Minibinder design against a Comamonadaceae helix-turn-helix type 11 domain-containing protein

Target sequence: MTFVRPPEKTPEKTLEKTPEKTPNLIITLLRAAPDATISELAQKLGKSDSAIERAIRKLRAEGKLTRIGPAKGGRWQVMG

Starting binder, 89 residues: SLPYERRLARLMRRANNLIDEAEDLLDNDDPAYSRTLDQAMDVLDNIDRTLKKVAGDPRAYRKWKRKERRAFAKLDRVYDKVAAKRAAQ

The two are predicted to dock like this:
């Protein structure tokens, strides 16, 4: 199945829909699976672990994501 | 190797310029800093992929890997500034 290229700005009103950026995709995945690991996110997004780590660091710096519990075995809380 | 090094030079200039631009936007509290950082990260990912093409030239690989590490350090400093400005609000 081939998806038609989305309209550049949604017919509705010029809307946005820019291509999903890695940080936004991470947020979507972590809302659905808060215990996902860096490696799982990397695999799902077709990115290196390092790319996921950088995007998560940005999200944490912006206050959009926080870690609950330990680095190993904890989970992510999406803020907002 | 020389064609890949020319590409790495262009990509590195673009990554560094984007990081600098993002920091300037952040200093002026312009929310565009955030998507500018995303663009810089995409260019850095492209640099990573291009570095694999020079892996057979150890001197070139070490040179460009060092430049990439410096760009990542600069990016980390901007992230620290984002966090500091948010904490000051």
């Amino acid at each position: 199945m081939t998806f038609v290229r989305p309209p550049e700005k949604t017919p509705e009103k010029t809307l946005e829909k820019t291509p999903e950026k890695t940080p936004n995709l991470i947020i979507t995945l972590l809302r659905a699976a808060p215990d996902a690991t860096i490696s799982e996110l990397a695999q799902k997004l077709g990115k290196s672990d390092s790319a996921i780590e950088r995007a998560i660091r940005k999200l944490r710096a912006e206050g959009k994501l926080t870690r609950i519990g330990p680095a190993k075995g904890g989970r992510w809380q999406v803020m907002g | 190797s020389l064609p890949y090094e020319r590409r790495l030079a262009r990509l590195m200039r673009r990554a560094n310029n984007l990081i600098d631009e993002a920091e300037d936007l952040l200093d002026n509290d312009d929310p565009a800093y955030s998507r500018t950082l995303d663009q810089a990260m995409d260019v850095l990912d492209n640099i990573d992929r291009t570095l694999k093409k020079v892996a057979g030239d150890p001197r070139a690989y070490r040179k460009w890997k060092r430049k990439e590490r410096r760009a990542f350090a600069k990016l980390d400093r901007v992230y620290d500034k984002v966090a500091a400005k948010r904490a000051a609000q």

The site was a largely helical, basic surface comprising target Thr22, Pro23, Ser48 and much of Ser50 to Gly63. Binder helix 2 initially laid Met41 against target Arg54 and Ala55, while helix 3 offered Asp76 and Asp80 to target Arg57.

All structures and binding outcomes here were computed, and none was measured. Each design was made from, and compared with, the best so far, called the incumbent. Mutated residues are always the binder's, and their contact partners the target's.

Design 1. Phe72 to Val improved the modelled interface and became the incumbent. The helix 3 ring had packed on target Arg54, whereas valine made no lasting contact. Binder Leu44 now packed on that arginine and Asp48 formed a salt bridge with it, suggesting that the ring had obstructed better partners.

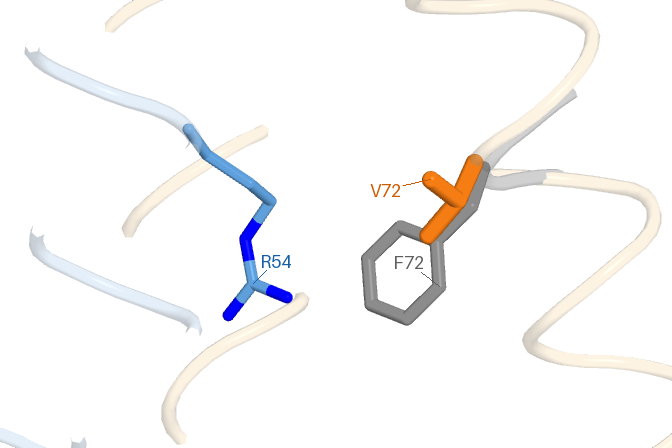
Phe72 to Val beside Arg54, with the old side chain gray, the new one orange and target residues blue. The close-ups each come from a single predicted structure, whose polar contacts are dashed; a bond that most other predictions lack is treated as absent in the text.

Design 2. With Asp45 to Leu, Glu68 to Gln and Asp76 to Glu, the modelled interface deteriorated sharply. No reliable pose emerged. Asp45 had paired with target Lys47 and Arg54, and Asp76 with Arg57, while Glu68 grazed Arg54. Removing acids from this basic neighbourhood was a plausible cause.

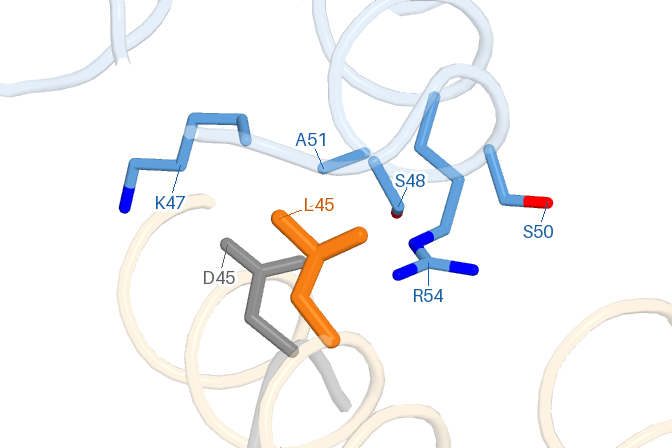
Asp45 to Leu, overlaid on the earlier pose, with target Lys47, Ala51 and Arg54.

Design 3. Tyr33 to Arg and Arg86 to Leu made the modelled interface deteriorate. Arg33 replaced a hydrogen bond to target Glu62 with a salt bridge, but brought positive charge near Lys58. Leu86 still packed on Glu62, yet could not keep arginine's hydrogen bond to the Ala61 backbone. Either change could have been responsible.

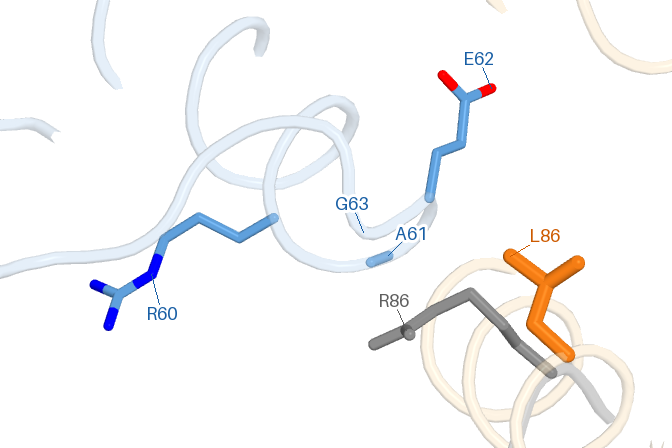
Arg86 to Leu with target Ala61, Glu62 and Gly63.

Design 4. Tyr33 to Arg, Met41 to Thr and Ala83 to Ile brought a large deterioration in the modelled interface. The binder's placement became uncertain. Met41 had covered target Pro23, Arg54 and Ala55, probably beyond threonine's reach. Tyr33's bond to Glu62 and Ala83's packing on Ala61 were also at stake.

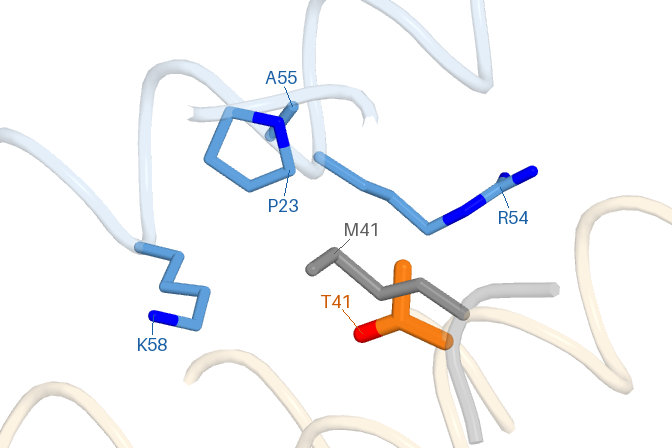
Met41 to Thr with target Pro23, Arg54 and Ala55.

Design 5. After Asp38 to Tyr, Asp42 to Glu and Asp48 to Gln, all in helix 2, the modelled interface deteriorated greatly. Tyr38 hydrogen-bonded to the target backbone around Lys21, and Gln48 to Ser50. These gains apparently could not replace the salt bridges that Asp38, Asp42 and Asp48 had made with Lys58, Lys21 and Arg54, respectively.

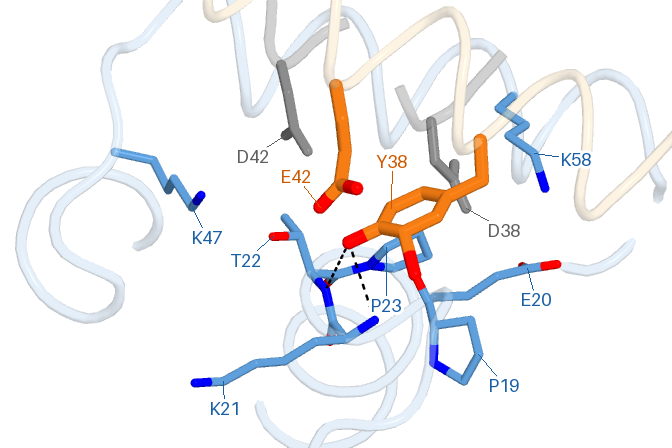
Asp38 to Tyr and Asp42 to Glu with target Pro19 to Pro23, Lys47 and Lys58.

Design 6. Met41 to Tyr alone caused the modelled interface to deteriorate. The ring kept methionine's contacts and added target Lys58. However, binder Tyr33 and Ser34 lost their hydrogen bonds to Glu62, Ser34 also released Lys58, and Asp38 came near the like-charged Glu62. In this background, the added bulk seemed to disturb its neighbours.

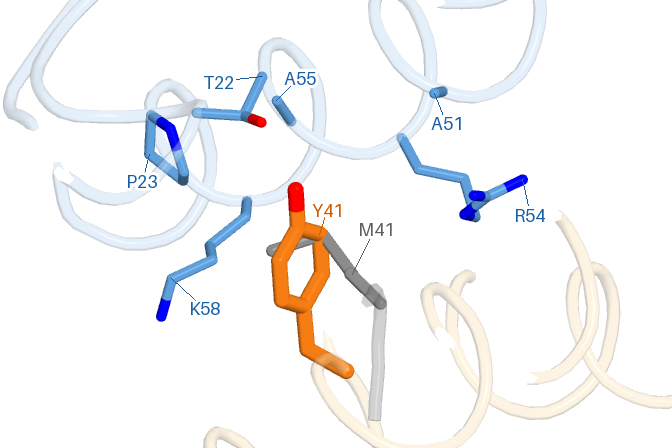
Met41 to Tyr with target Pro23, Arg54, Ala55 and Lys58.

Design 7. The mutations were Asp48 to Arg, Leu75 to Arg and Arg86 to Gln, and the modelled interface deteriorated severely. No dependable pose was found. Asp48 had paired with target Arg54 and Leu75 had brushed it, so arginines there probably repelled it. Arg86's contacts at Ala61 to Gly63 may also have mattered.

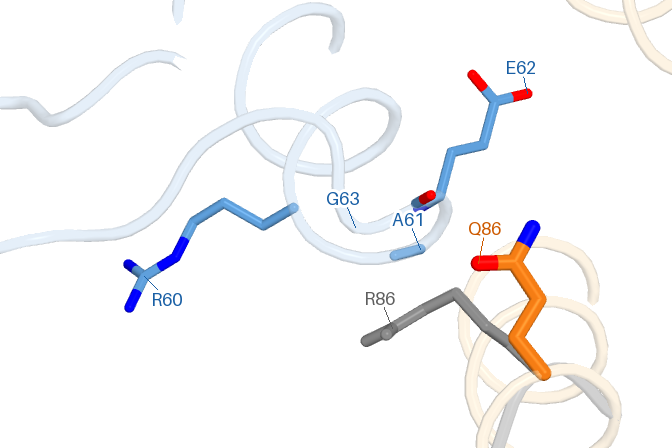
Arg86 to Gln, overlaid on the earlier pose, with target Arg60 to Gly63.

Design 8. Combining Met41 to Tyr with Asp45 to Met made the modelled interface deteriorate steeply. Tyr41 behaved as in design 6, with the same hydrogen bonds lost. Met45 gave up salt bridges to target Lys47 and Arg54 for only glancing contacts, which probably explained the larger setback.

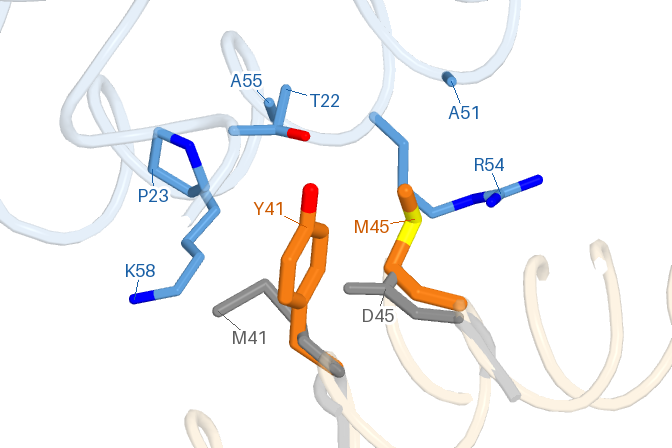
Met41 to Tyr and Asp45 to Met, with the old binder overlaid on the new pose, near target Ala51, Arg54 and Lys58.

Design 9. Asp38 to Tyr, Asp48 to Gly and Tyr79 to Phe left a greatly deteriorated modelled interface. Salt bridges to target Lys58 and Arg54 disappeared. Phe79 still packed on Arg57 and Lys58 but lacked the hydroxyl that had bonded to the Arg54 backbone. Again, Tyr38's packing near Pro19 did not appear to compensate.

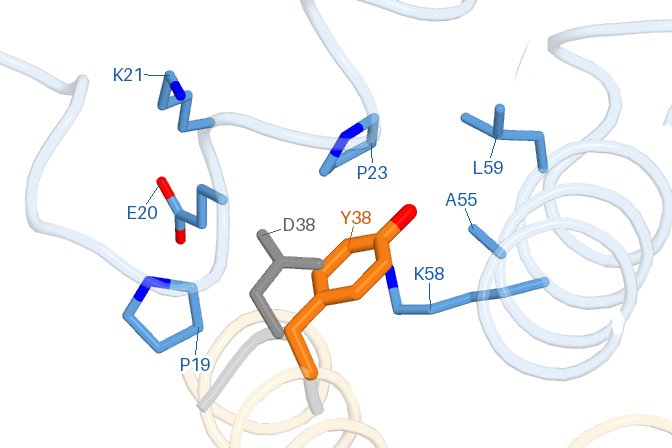
Asp38 to Tyr with target Pro19, Glu20, Pro23 and Lys58.

Design 10. With Val43 to Thr, Asp76 to Ile and Ala83 to Glu, the modelled interface improved, giving a new incumbent. Ile76 kept the packing on target Arg57, while Glu83 took over the salt bridge; position 43 made no steady contact either way. Target Arg54 gained packing from Leu75 and a hydrogen bond involving backbone with Leu44, although Tyr33 and Ser34 lost their hydrogen bonds. No single mutation could be credited.

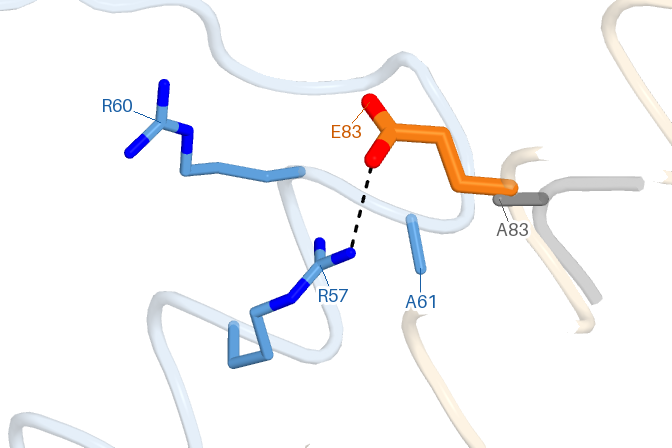
Ala83 to Glu with target Arg57, Arg60 and Ala61.

Design 11. Asp48 to Glu and Glu68 to His produced a major deterioration of the modelled interface. Both original acids had paired with target Arg54, and neither replacement did, although Glu48 kept a hydrogen bond to target Ser48. The pose shifted, suggesting that side-chain length could matter alongside charge.

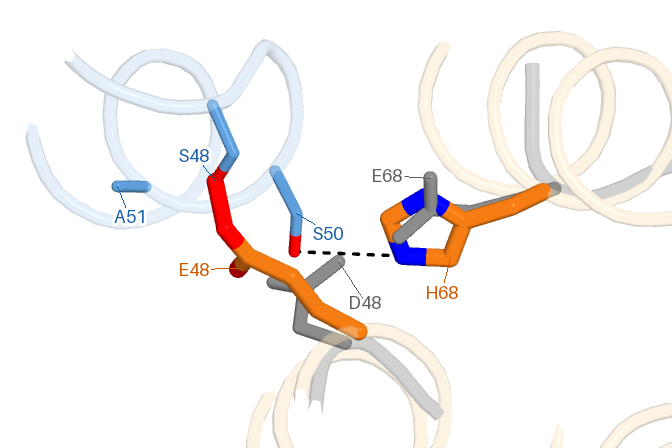
Asp48 to Glu and Glu68 to His, with the old binder overlaid on the new pose, near target Ser48, Ser50 and Ala51.

Design 12. Under Leu44 to Val, Leu75 to Asn and Glu83 to Asn, the modelled interface deteriorated heavily. Val44 kept packing on target Arg54 without the hydrogen bond, Asn75 only skimmed it, and Asp48 lost its salt bridge. Asn83 traded pairing with Arg57 for a bond to the Ala61 backbone. Both arginines appeared less securely held.

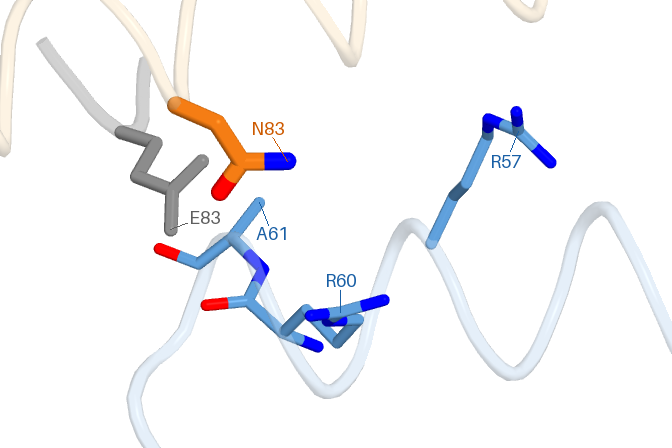
Glu83 to Asn with target Arg57, Arg60 and Ala61.

Design 13. Asp45 to Gly by itself made the modelled interface deteriorate drastically. The aspartate had paired with target Arg54, and without it no trustworthy pose remained. Glycine can destabilize a helix, but the setbacks with leucine and methionine here pointed to the missing carboxylate.

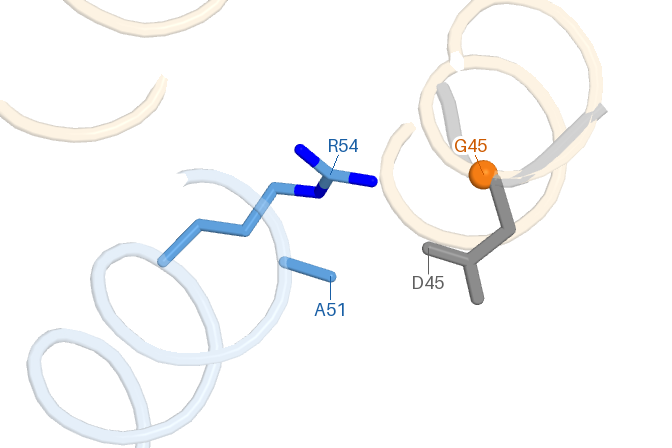
Asp45 to Gly, overlaid on the earlier pose, with target Ala51 and Arg54.

Design 14. Met41 to Tyr with Leu44 to Phe improved the modelled interface and replaced the incumbent. Both rings kept their predecessors' contacts around target Arg54. Val72 now packed on Arg54 and Ile76 on Glu53, while Glu83 switched from Arg57 to Arg60 and Asp42 released Lys21. Tyr41 may have been tolerated because the hydrogen bonds it had disrupted were already gone, or because Phe44 accompanied it.

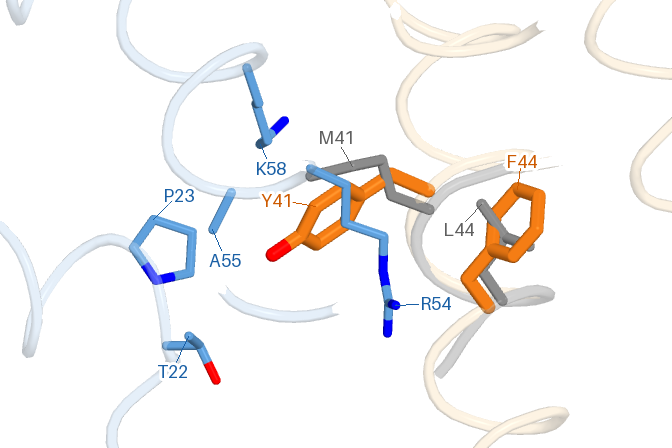
Met41 to Tyr and Leu44 to Phe, with the old binder overlaid on the new pose, near target Arg54, Ala55 and Lys58.

Design 15. Following Tyr41 to Met, Tyr79 to Phe and Glu83 to Ala, the modelled interface deteriorated. Positions 41 and 79 kept their packing partners, but Ala83 exchanged a salt bridge with target Arg60 for contact with Ala61, and Phe44 lost its hydrogen bond with Arg54. These losses perhaps outweighed Asp42's restored pairing with Lys21.

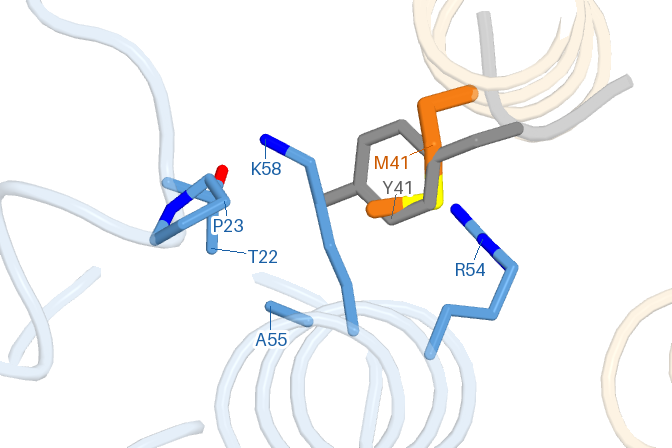
Tyr41 to Met with target Arg54, Ala55 and Lys58.

Design 16. Val82 to Lys left the modelled interface essentially unchanged, and the incumbent stayed. Both side chains packed on target Ala61, lysine presumably through its hydrocarbon stem.

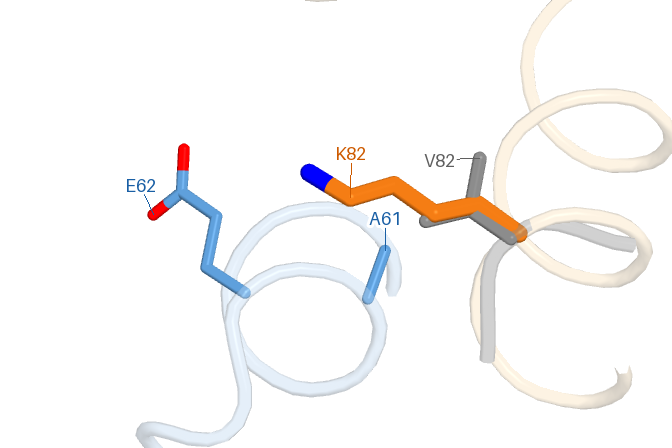
Val82 to Lys with target Ala61 and Glu62.

Design 17. Lys65 to Arg and Arg86 to Ile made little difference to the modelled interface and were not kept. Before and after, these helix 3 positions only grazed the target, near Ser48 and Ala61 respectively, so little seemed to depend on them.

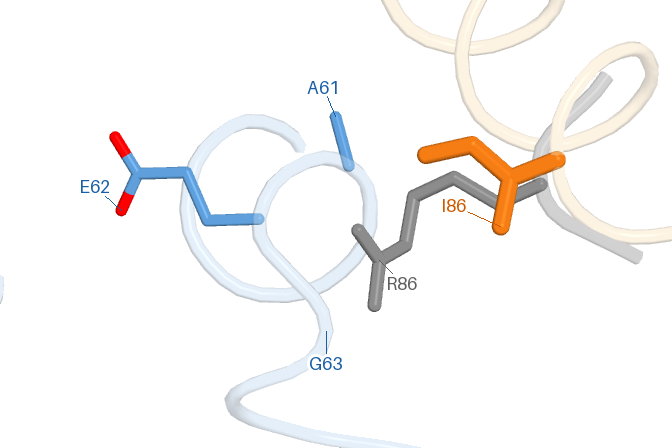
Arg86 to Ile with target Ala61, Glu62 and Gly63.

Design 18. With Asp48 to Glu, Lys65 to Ile and Arg69 to Leu, the modelled interface deteriorated dramatically. The pose could no longer be assigned with confidence. Lys65 had made only faint contacts and Arg69 no steady ones, so suspicion fell on lengthening Asp48, which had paired with target Arg54.

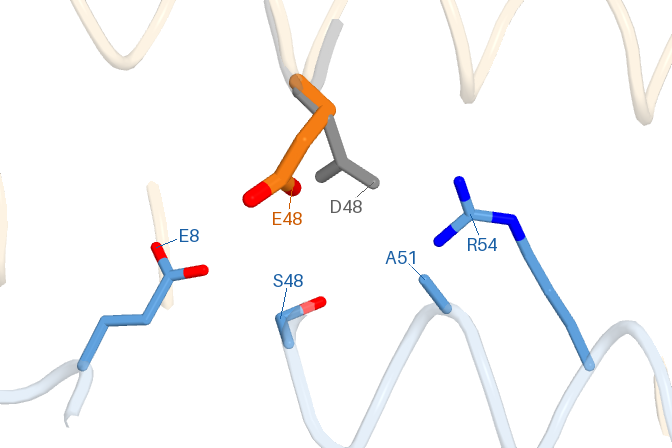
Asp48 to Glu, overlaid on the earlier pose, with target Ser48, Ala51 and Arg54.

Design 19. After Val72 to Glu, the modelled interface held about level, and the incumbent remained. Glutamate kept the packing on target Arg54 and added a salt bridge, but Glu68 lost its own and Phe44 lost its hydrogen bond. The new acid seemed merely to displace existing partners.

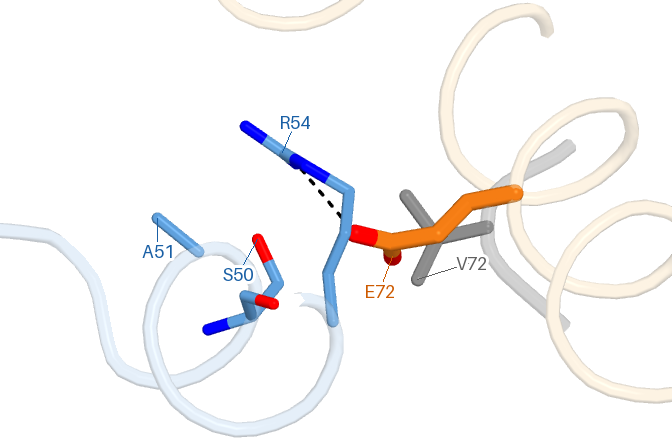
Val72 to Glu with target Ser50, Ala51 and Arg54.

Design 14 was the best overall, with a confidently predicted interface that was greatly improved over the start. It carried Tyr41, Thr43, Phe44, Val72, Ile76 and Glu83.

Final binder: SLPYERRLARLMRRANNLIDEAEDLLDNDDPAYSRTLDQAYDTFDNIDRTLKKVAGDPRAYRKWKRKERRAVAKLIRVYDKVEAKRAAQ

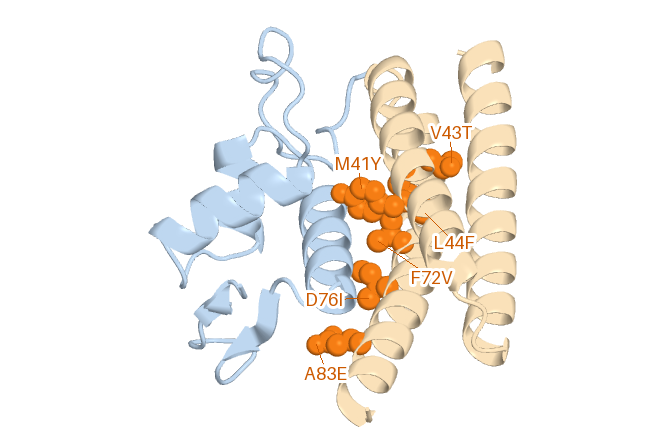
The final complex, with the target pale blue, the binder pale orange and side chains differing from the start as orange spheres.

The predictions favored enclosing target Arg54 with both charge and packing. Binder Asp45, Asp48 and Glu68 supplied the acids, while Tyr41, Phe44, Val72 and Leu75 supplied the nonpolar surface. The evidence was most direct for Asp45; every replacement of Asp48, even glutamate, also fared badly, though always alongside other mutations. Position 72 did better with valine than phenylalanine, and Tyr41 was favored only in the later background with Phe44.

Further along the target helix, the favored arrangement packed binder Ile76 and Tyr79 on Arg57, and paired Asp80 with Arg57, Asp38 with Lys58 and Glu83 with Arg60. Binder positions 65, 82 and 86 appeared tolerant in the final design. The predictions argued against trading the helix 2 acids for neutral side chains, shrinking the packing residues at 41, 44 and 75, or placing positive charge beside target Arg54 and Lys58.